Side-chain swaps in a minibinder against GldH

The starting design was a 65-residue minibinder modelled against GldH, a gliding motility lipoprotein from Bacteroidales. All structures and binding changes described here are a computer model's predictions, not experimental observations.

Target sequence (possibly one domain of the protein): MKQILHHSNNLLIALSVGLLFSLQSCGEKSVYNEYNKIATVGWDFGTPVRFETEINDTLSAYDITIQVRNNTDYAYQNFWIFVESTSPSGIVAKDTLEFLLADNTGKWLGKGISSTKEISGLYLENIKFPELGTYSFSLYQGMRSASLKGIESVGLRIVKRQ

Starting binder sequence: MYYEFGGKKFKTKEEVYKYVVEQYKEAAEEDEDYGFESEEYENPDIVKIKLKYNRISINIYEVEE

Modelled complex:
């Protein structure tokens, strides 16, 4: 009876430790997950926020999301971003995103406990990078404002698909 | 020449359009926050996708051999 109880206790402890390691190893699988802070004075329309990532695999597929963090100084419901990507060989692609940051009643749609809210918007789904090397992404605000206030940071997140 | 999207090659712009739309519809099946709402292809060089919280305009590029 006592030996069975001790064996069971050791088994439960081992299983708990193994489960904790499994949870840690099942964490985020991002290849790239960076945020760039926007100047408090505002985001100049001609100044990009730039991200650079190294791609070592042309056969895997990736998902790309863009994060936008705004505060209550942001004056609009929508937010336009122009995305310019450049491959290692210099091939350029240009795409446009529009985020909905607030609903028609002015309620922020982003998540967060503080006055800073975050929206994570899908940019590209299930894409492969055709070249090995450094890819760059330049993000421009597209609100036709000389200096856009209320955007605290923008992020780029790249996740390898299984 | 061919068209490229996401590391794949296509013979026509319409093949690119169909493939692009399919990827976002599949994304909506994976995460409800990417709720697919509509697409537009009146400009054959641009695929417009409307999701629950954002809209994306993807340019279709012709590539020389």
């Amino acid at each position: 009876m006592k030996q069975i109880l001790h064996h069971s206790n050791n088994l439960l402890i081992a299983l708990s430790v193994g489960l904790l390691f499994s949870l840690q190893s099942c964490g985020e699988k991002s290849v790239y997950n960076e945020y760039n802070k926007i100047a408090t004075v505002g985001w100049d329309f001609g100044t990009p926020v730039r991200f650079e990532t190294e791609i070592n695999d042309t056969l895997s597929a990736y998902d790309i999301t863009i994060q936008v963090r705004n505060n209550t100084d942001y004056a609009y419901q929508n937010f336009w971003i122009f995305v310019e990507s450049t491959s290692p060989s210099g091939i350029v692609a240009k795409d446009t995103l529009e985020f909905l940051l607030a609903d028609n009643t002015g309620k922020w749609l982003g998540k967060g406990i503080s006055s800073t809210k975050e929206i994570s918007g899908l940019y590209l789904e299930n894409i492969k990078f055709p070249e090995l090397g450094t890819y760059s992404f330049s993000l421009y605000q597209g609100m036709r404002s000389a200096s856009l206030k209320g955007i605290e940071s923008v992020g780029l997140r790249i996740v390898k698909r299984q | 020449m061919y068209y490229e999207f996401g590391g794949k090659k296509f013979k026509t712009k319409e093949e690119v359009y169909k493939y692009v739309v399919e990827q976002y519809k599949e994304a909506a099946e994976e995460d409800e926050d990417y709720g697919f709402e509509s697409e537009e292809y009146e400009n054959p060089d641009i695929v417009k996708i409307k999701l629950k919280y954002n809209r994306i305009s993807i340019n279709i590029y012709e590539v020389e051999e």

The binder laid its fifth strand alongside a strand of GldH. The backbones of binder Y53, R55, S57 and N59 hydrogen-bonded to target L100, E98, T96 and D95, respectively, and R55 also formed a salt bridge with E98. Binder Y24, Y34 and L51 gathered around target L122, while the binder's first helix passed over target E125 and N126. Binder F5 rested on target L124 and I127, and the G6–G7 loop made backbone hydrogen bonds to target K128. Each design was built on and compared with the best one so far, called the template. All swaps were in the binder.

1. With S57→A and N59→E, both in the fifth strand, the modelled interface improved. A57 kept the backbone hydrogen bond to target T96, so that link did not need serine's hydroxyl. E59 kept the backbone bond to target D95 but lost asparagine's bond to the backbone of target K94. Further along, binder Y61 gained packing against target I91. A negative side chain may suit the neighborhood of K94, although no salt bridge appeared, and the gain could not be assigned to either swap alone. Both were carried into the new template.

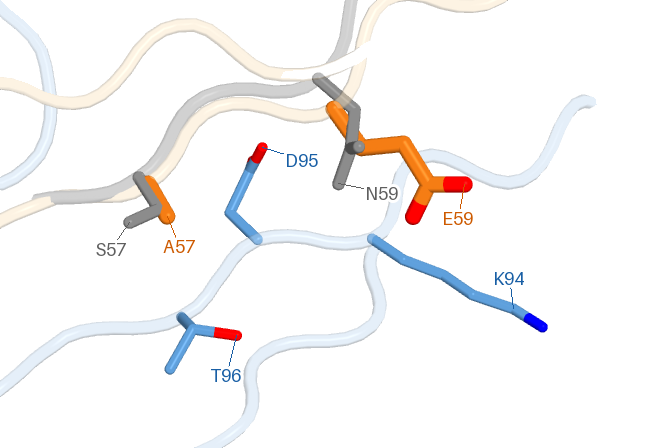
S57→A and N59→E beside target K94, D95 and T96, with old side chains in gray, new ones in orange and target residues in blue. In every panel, a dashed line is a polar contact in that particular model; the discussion ignores those that don't recur across predictions.

2. E4→I, in the first strand, was predicted to be strongly deleterious. The glutamate had only grazed target P130, and isoleucine found no lasting contact. Elsewhere, binder Y61 traded its packing on target I91 for a hydrogen bond to the K94 backbone, and binder D33 gained a salt bridge with target K111. These small shifts did not explain so large a loss. The template kept E4.

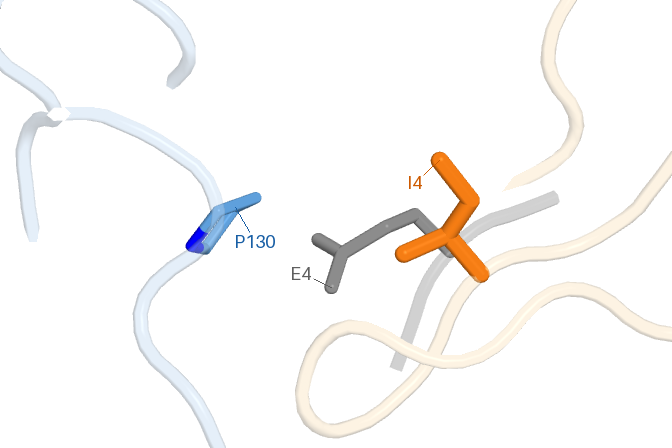
E4→I near target P130.

3. The pair Y34→D and I56→L was computed to be highly unfavorable, and the binder could no longer be placed reliably on the target. Y34, in a loop, had packed against target L122, while I56, in the fifth strand, had lightly touched target T96, L97, L122 and Y123. Aspartate would put a charge against a hydrophobic side chain, and leucine lacks the beta-branching that suits a strand. Either could have been responsible, and neither was kept.

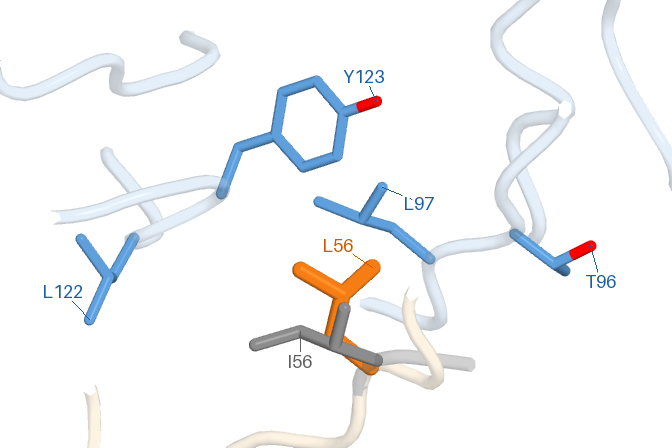
I56→L overlaid on the template's pose, with target T96, L97, L122 and Y123.

4. When G6→I was combined with I58→L, the modelled interface deteriorated sharply, leaving no dependable binding mode. G6 had made a backbone hydrogen bond to target K128, and I58 had lain against target D95. Glycine can adopt loop conformations that are difficult for isoleucine, which offered one possible explanation, but the altered side-chain shape at 58 may also have mattered. Both swaps were dropped.

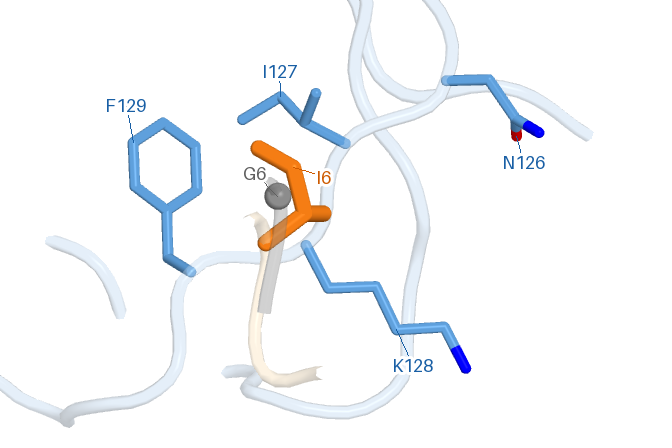
G6→I superimposed on the template's pose, next to target N126, I127, K128 and F129.

5. A57→K was predicted to be very deleterious. The alanine had paired with target T96 through its backbone, whereas the lysine variant yielded no trustworthy complex. Since both serine and alanine had supported the pairing, the likely problem was lysine's length or positive charge in the middle of the strand contact. A57 stayed.

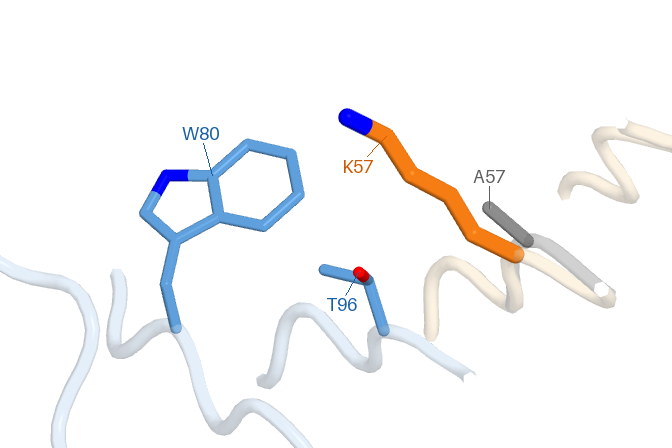
A57→K placed on the template's pose, with target W80 and T96.

6. After I56→M, the modelled interface deteriorated severely. Isoleucine's contacts with target T96, L97, L122 and Y123 had been slight, yet with methionine the model could not settle on a placement. Both residues are hydrophobic, so the difference probably lay in shape: a rigid, beta-branched side chain may have steadied the strand better than a long, flexible one. The template was unchanged.

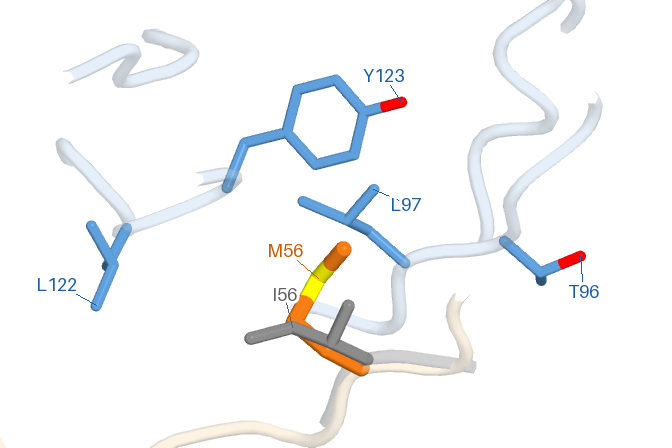
I56→M overlaid on the template's pose, among target T96, L97, L122 and Y123.

7. F5→Y together with I56→W was computed to be strongly unfavorable, with no reliable docked structure. F5 had packed on target L124 and I127, where tyrosine would bring a polar hydroxyl to a nonpolar patch. Tryptophan at 56 would need much more room than isoleucine near target L97 and L122. The earlier methionine result made position 56 a reasonable suspect, but the two effects were not separated. Neither swap was retained.

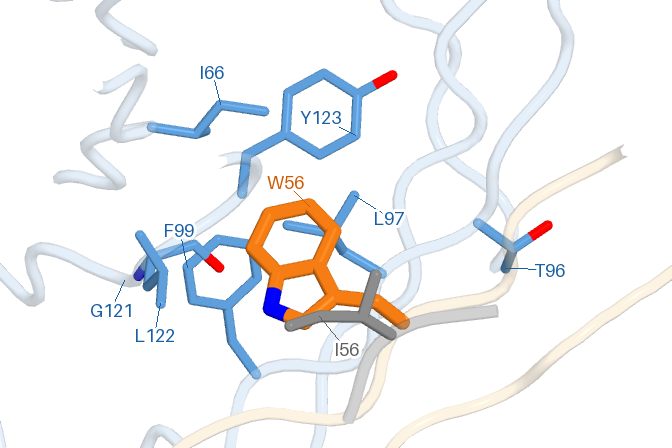
I56→W set onto the template's pose, with target I66, T96, L97, F99, G121, L122 and Y123.

8. Swapping E30→Y and Y34→V made the modelled interface deteriorate greatly. E30, on the first helix, had formed a salt bridge with target R161 while sitting near the like-charged target E125. Tyrosine removed both interactions and made no stable contact of its own. V34 still packed on target L122, but the binder shifted and its Y61 lost contact with target I91. The missing salt bridge, the smaller side chain at 34, or both may have loosened the fit. The pair was discarded.

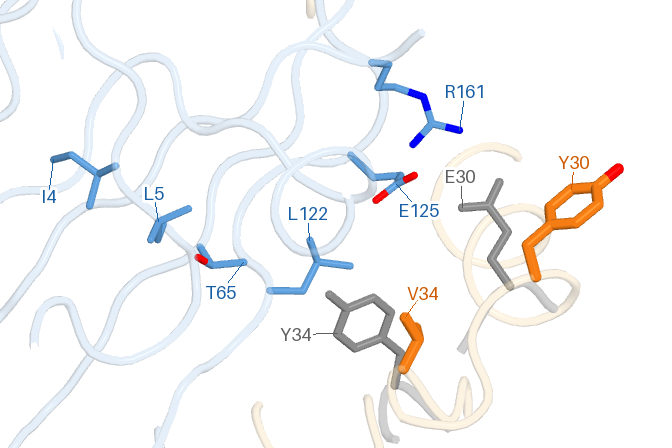
Y34→V and E30→Y, with target I4, L5, T65, L122, E125 and R161.

9. Y61→K, in the sixth strand, was predicted to be highly deleterious. The tyrosine ring had covered target I91 and A93, and with lysine the binder's position became uncertain. A flexible, charged side chain was probably a poor substitute for a flat ring over these nonpolar residues. Y61 remained in the template.

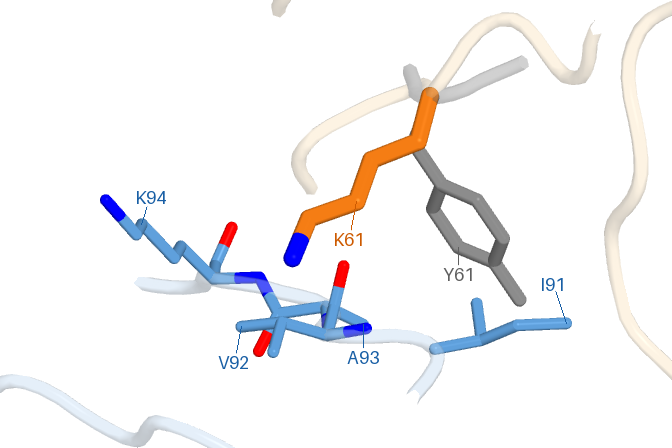
Y61→K superimposed on the template's pose, beside target I91, V92, A93 and K94.

10. The combination of K18→N and N54→P was computed to be very unfavorable and gave no convincing complex. K18, in the first helix, had made no regular contact with the target. N54 had packed on target F99 and hydrogen-bonded to the backbone of target L122. Proline cannot make that side-chain bond and tends to distort strands, so it was the likelier cause, although asparagine is also a weaker helix former than lysine. Neither went forward.

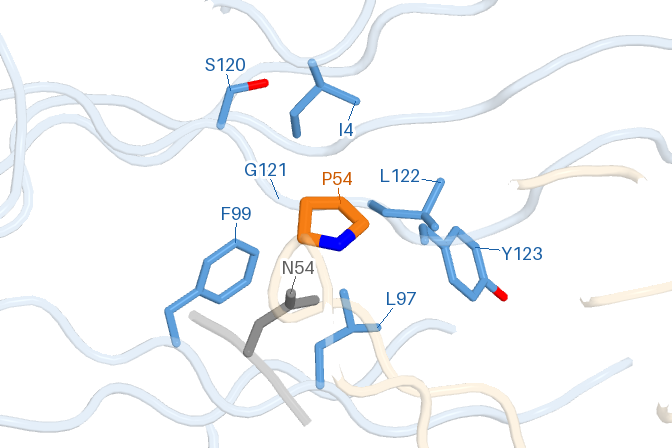
N54→P laid over the template's pose, with target I4, L97, F99, S120, G121, L122 and Y123.

11. G6→A was predicted to be strongly deleterious. Alanine preserved the backbone hydrogen bond to target K128 and added packing on target I127. Elsewhere, binder D33 gained a salt bridge with target K111, and binder E30 came near the like-charged target D63. These contacts did not clearly account for the loss. Even a methyl group may have strained a loop suited to glycine, which would also fit the G6→I result. The glycine was kept.

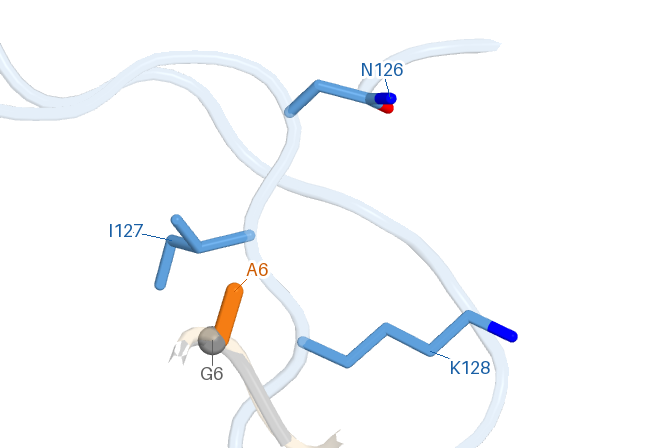
G6→A next to target N126, I127 and K128.

12. With E59→Q, the modelled interface deteriorated. The backbone hydrogen bond to target D95 survived, while binder Y61 exchanged its packing on target I91 for a bond to the K94 backbone. Glutamine is almost the same size as glutamate, which suggested that the negative charge was useful, perhaps through attraction to nearby target K94. The template kept E59.

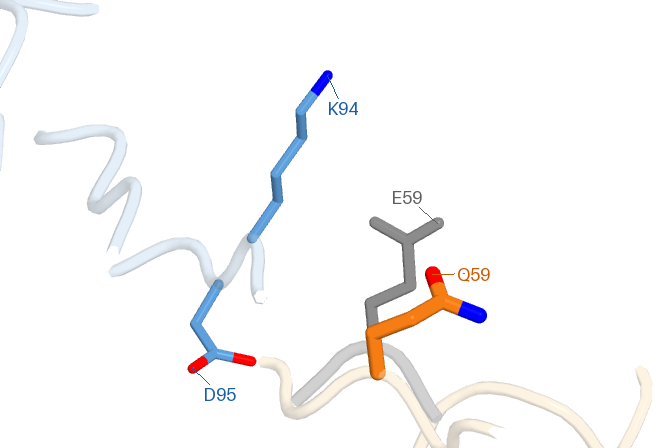
E59→Q beside target K94 and D95.

13. N54→M was computed to be favorable. Asparagine had touched target F99 and hydrogen-bonded to the L122 backbone. Methionine gave up that bond and packed against target L97, F99, G121 and L122. Binder F5 lost its packing on target I127, binder L51 its packing on target L122, and binder Q23 its hydrogen bond to target N126. Filling this hydrophobic site with a flexible, nonpolar side chain apparently outweighed those losses. M54 joined the template.

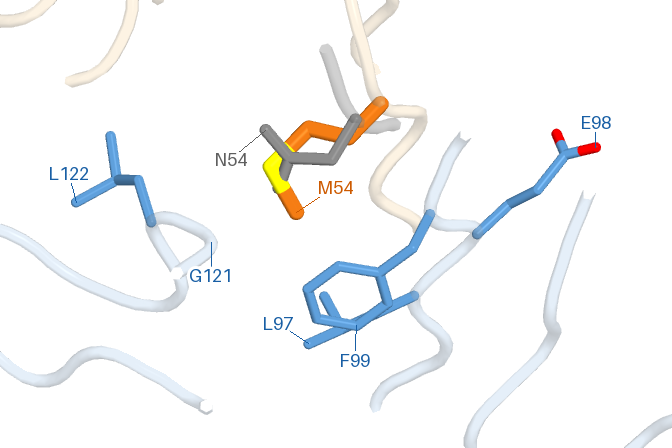
N54→M among target L97, E98, F99, G121 and L122.

14. Y34→F paired with I56→Y was predicted to be markedly deleterious. F34 packed on target L122 as tyrosine had. Y56 kept isoleucine's contact with target L97 and added both packing on L122 and a hydrogen bond to its backbone, while binder V63 lost contact with target I91. The added contacts did not explain the outcome, though a large ring at 56 may have disturbed the strand's seating. The template stayed as it was.

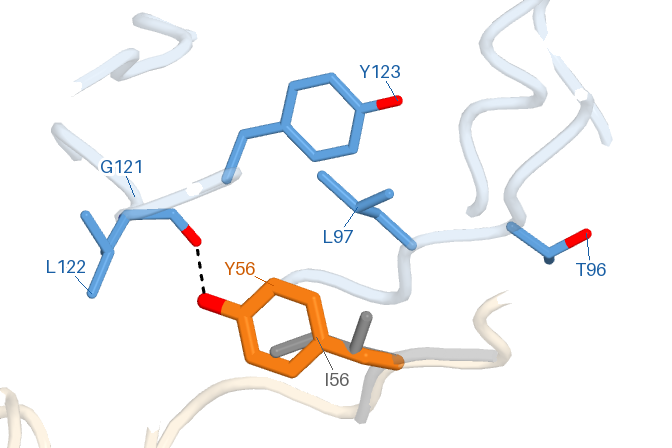
I56→Y with target T96, L97, G121, L122 and Y123.

15. Y34→F on its own was predicted to be beneficial. The ring still packed on target L122, so the contacts offered no obvious reason, but removing a hydroxyl plausibly suited this hydrophobic neighbor. The result also pointed to I56→Y as the source of the previous design's loss. F34 was carried forward.

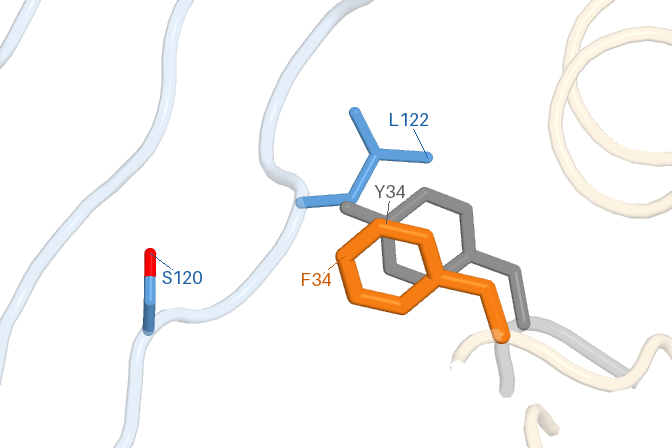
Y34→F beside target S120 and L122.

16. The modelled interface deteriorated with Y19→I, in the first helix. Tyrosine had just brushed target N126, while isoleucine made no consistent contact, and binder A27 lost its packing on target E125. A beta-branched residue is less suited to a helix and may have slightly altered how this one lay on the target. Y19 was retained.

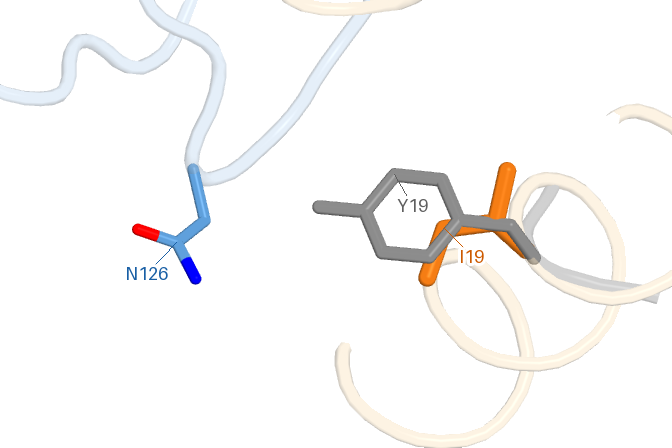
Y19→I near target N126.

17. D33→I, in the loop after the first helix, was computed to be unfavorable. Aspartate had made marginal contact with target K111, which isoleucine did not maintain, and binder A27 lost its backbone hydrogen bond to target E125. An acidic residue probably suited both the loop and the nearby lysine better than a hydrophobic one. The swap was not kept.

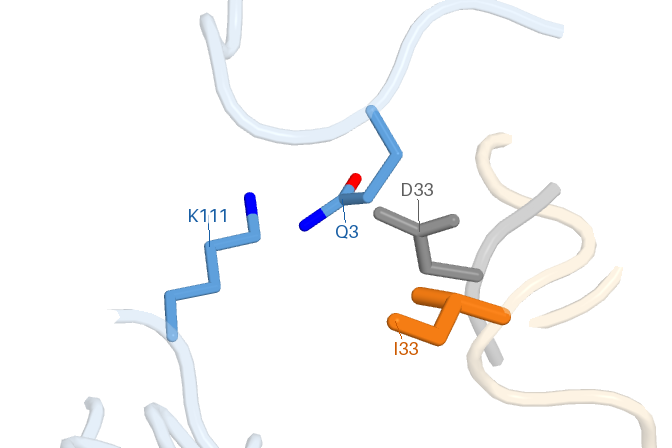
D33→I with target Q3 and K111.

The best design overall was design 15, carrying Y34→F, N54→M, S57→A and N59→E. Its modelled interface was confidently predicted and greatly improved over the start.

Final binder sequence: MYYEFGGKKFKTKEEVYKYVVEQYKEAAEEDEDFGFESEEYENPDIVKIKLKYMRIAIEIYEVEE

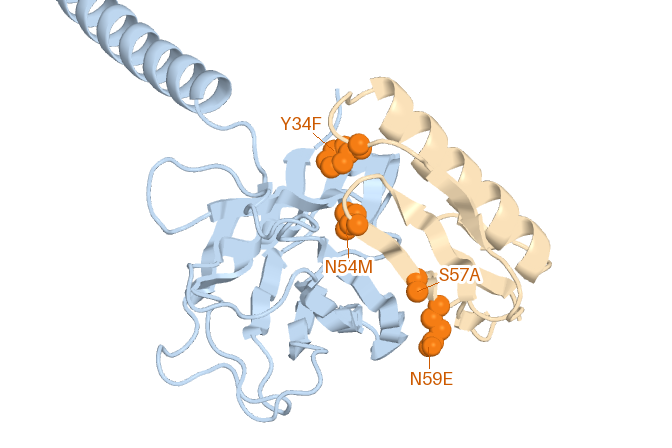
The final complex, with the target in pale blue, the binder in pale orange and the side chains that differ from the start as orange spheres.

The predictions favored a binder that paired its backbone with target D95 to L100 and covered the neighboring hydrophobic surface. Within that binder strand, they favored methionine at 54 against target L97, F99 and L122, isoleucine at 56, a small residue at 57 and glutamate at 59 near target K94. Around it, they favored phenylalanine at binder 34 on target L122, tyrosine at 61 over target I91 and A93, and glycine at 6 by target K128. Binder E4, Y19 and D33 also scored better than isoleucine replacements despite their slight contacts. The final interface retained F5 on target L124, Y24 on L122, and salt bridges from binder R55 and E30 to target E98 and R161, although none of these was tested alone.

The predictions argued against longer or bulkier side chains at binder 56, lysine at 57 or 61, and even alanine at 6. Proline at 54 and aspartate or valine at 34 were suspect, but appeared only alongside other swaps. Extra contacts alone were a poor guide, as both A6 and Y56 gained them in designs with much weaker predicted binding.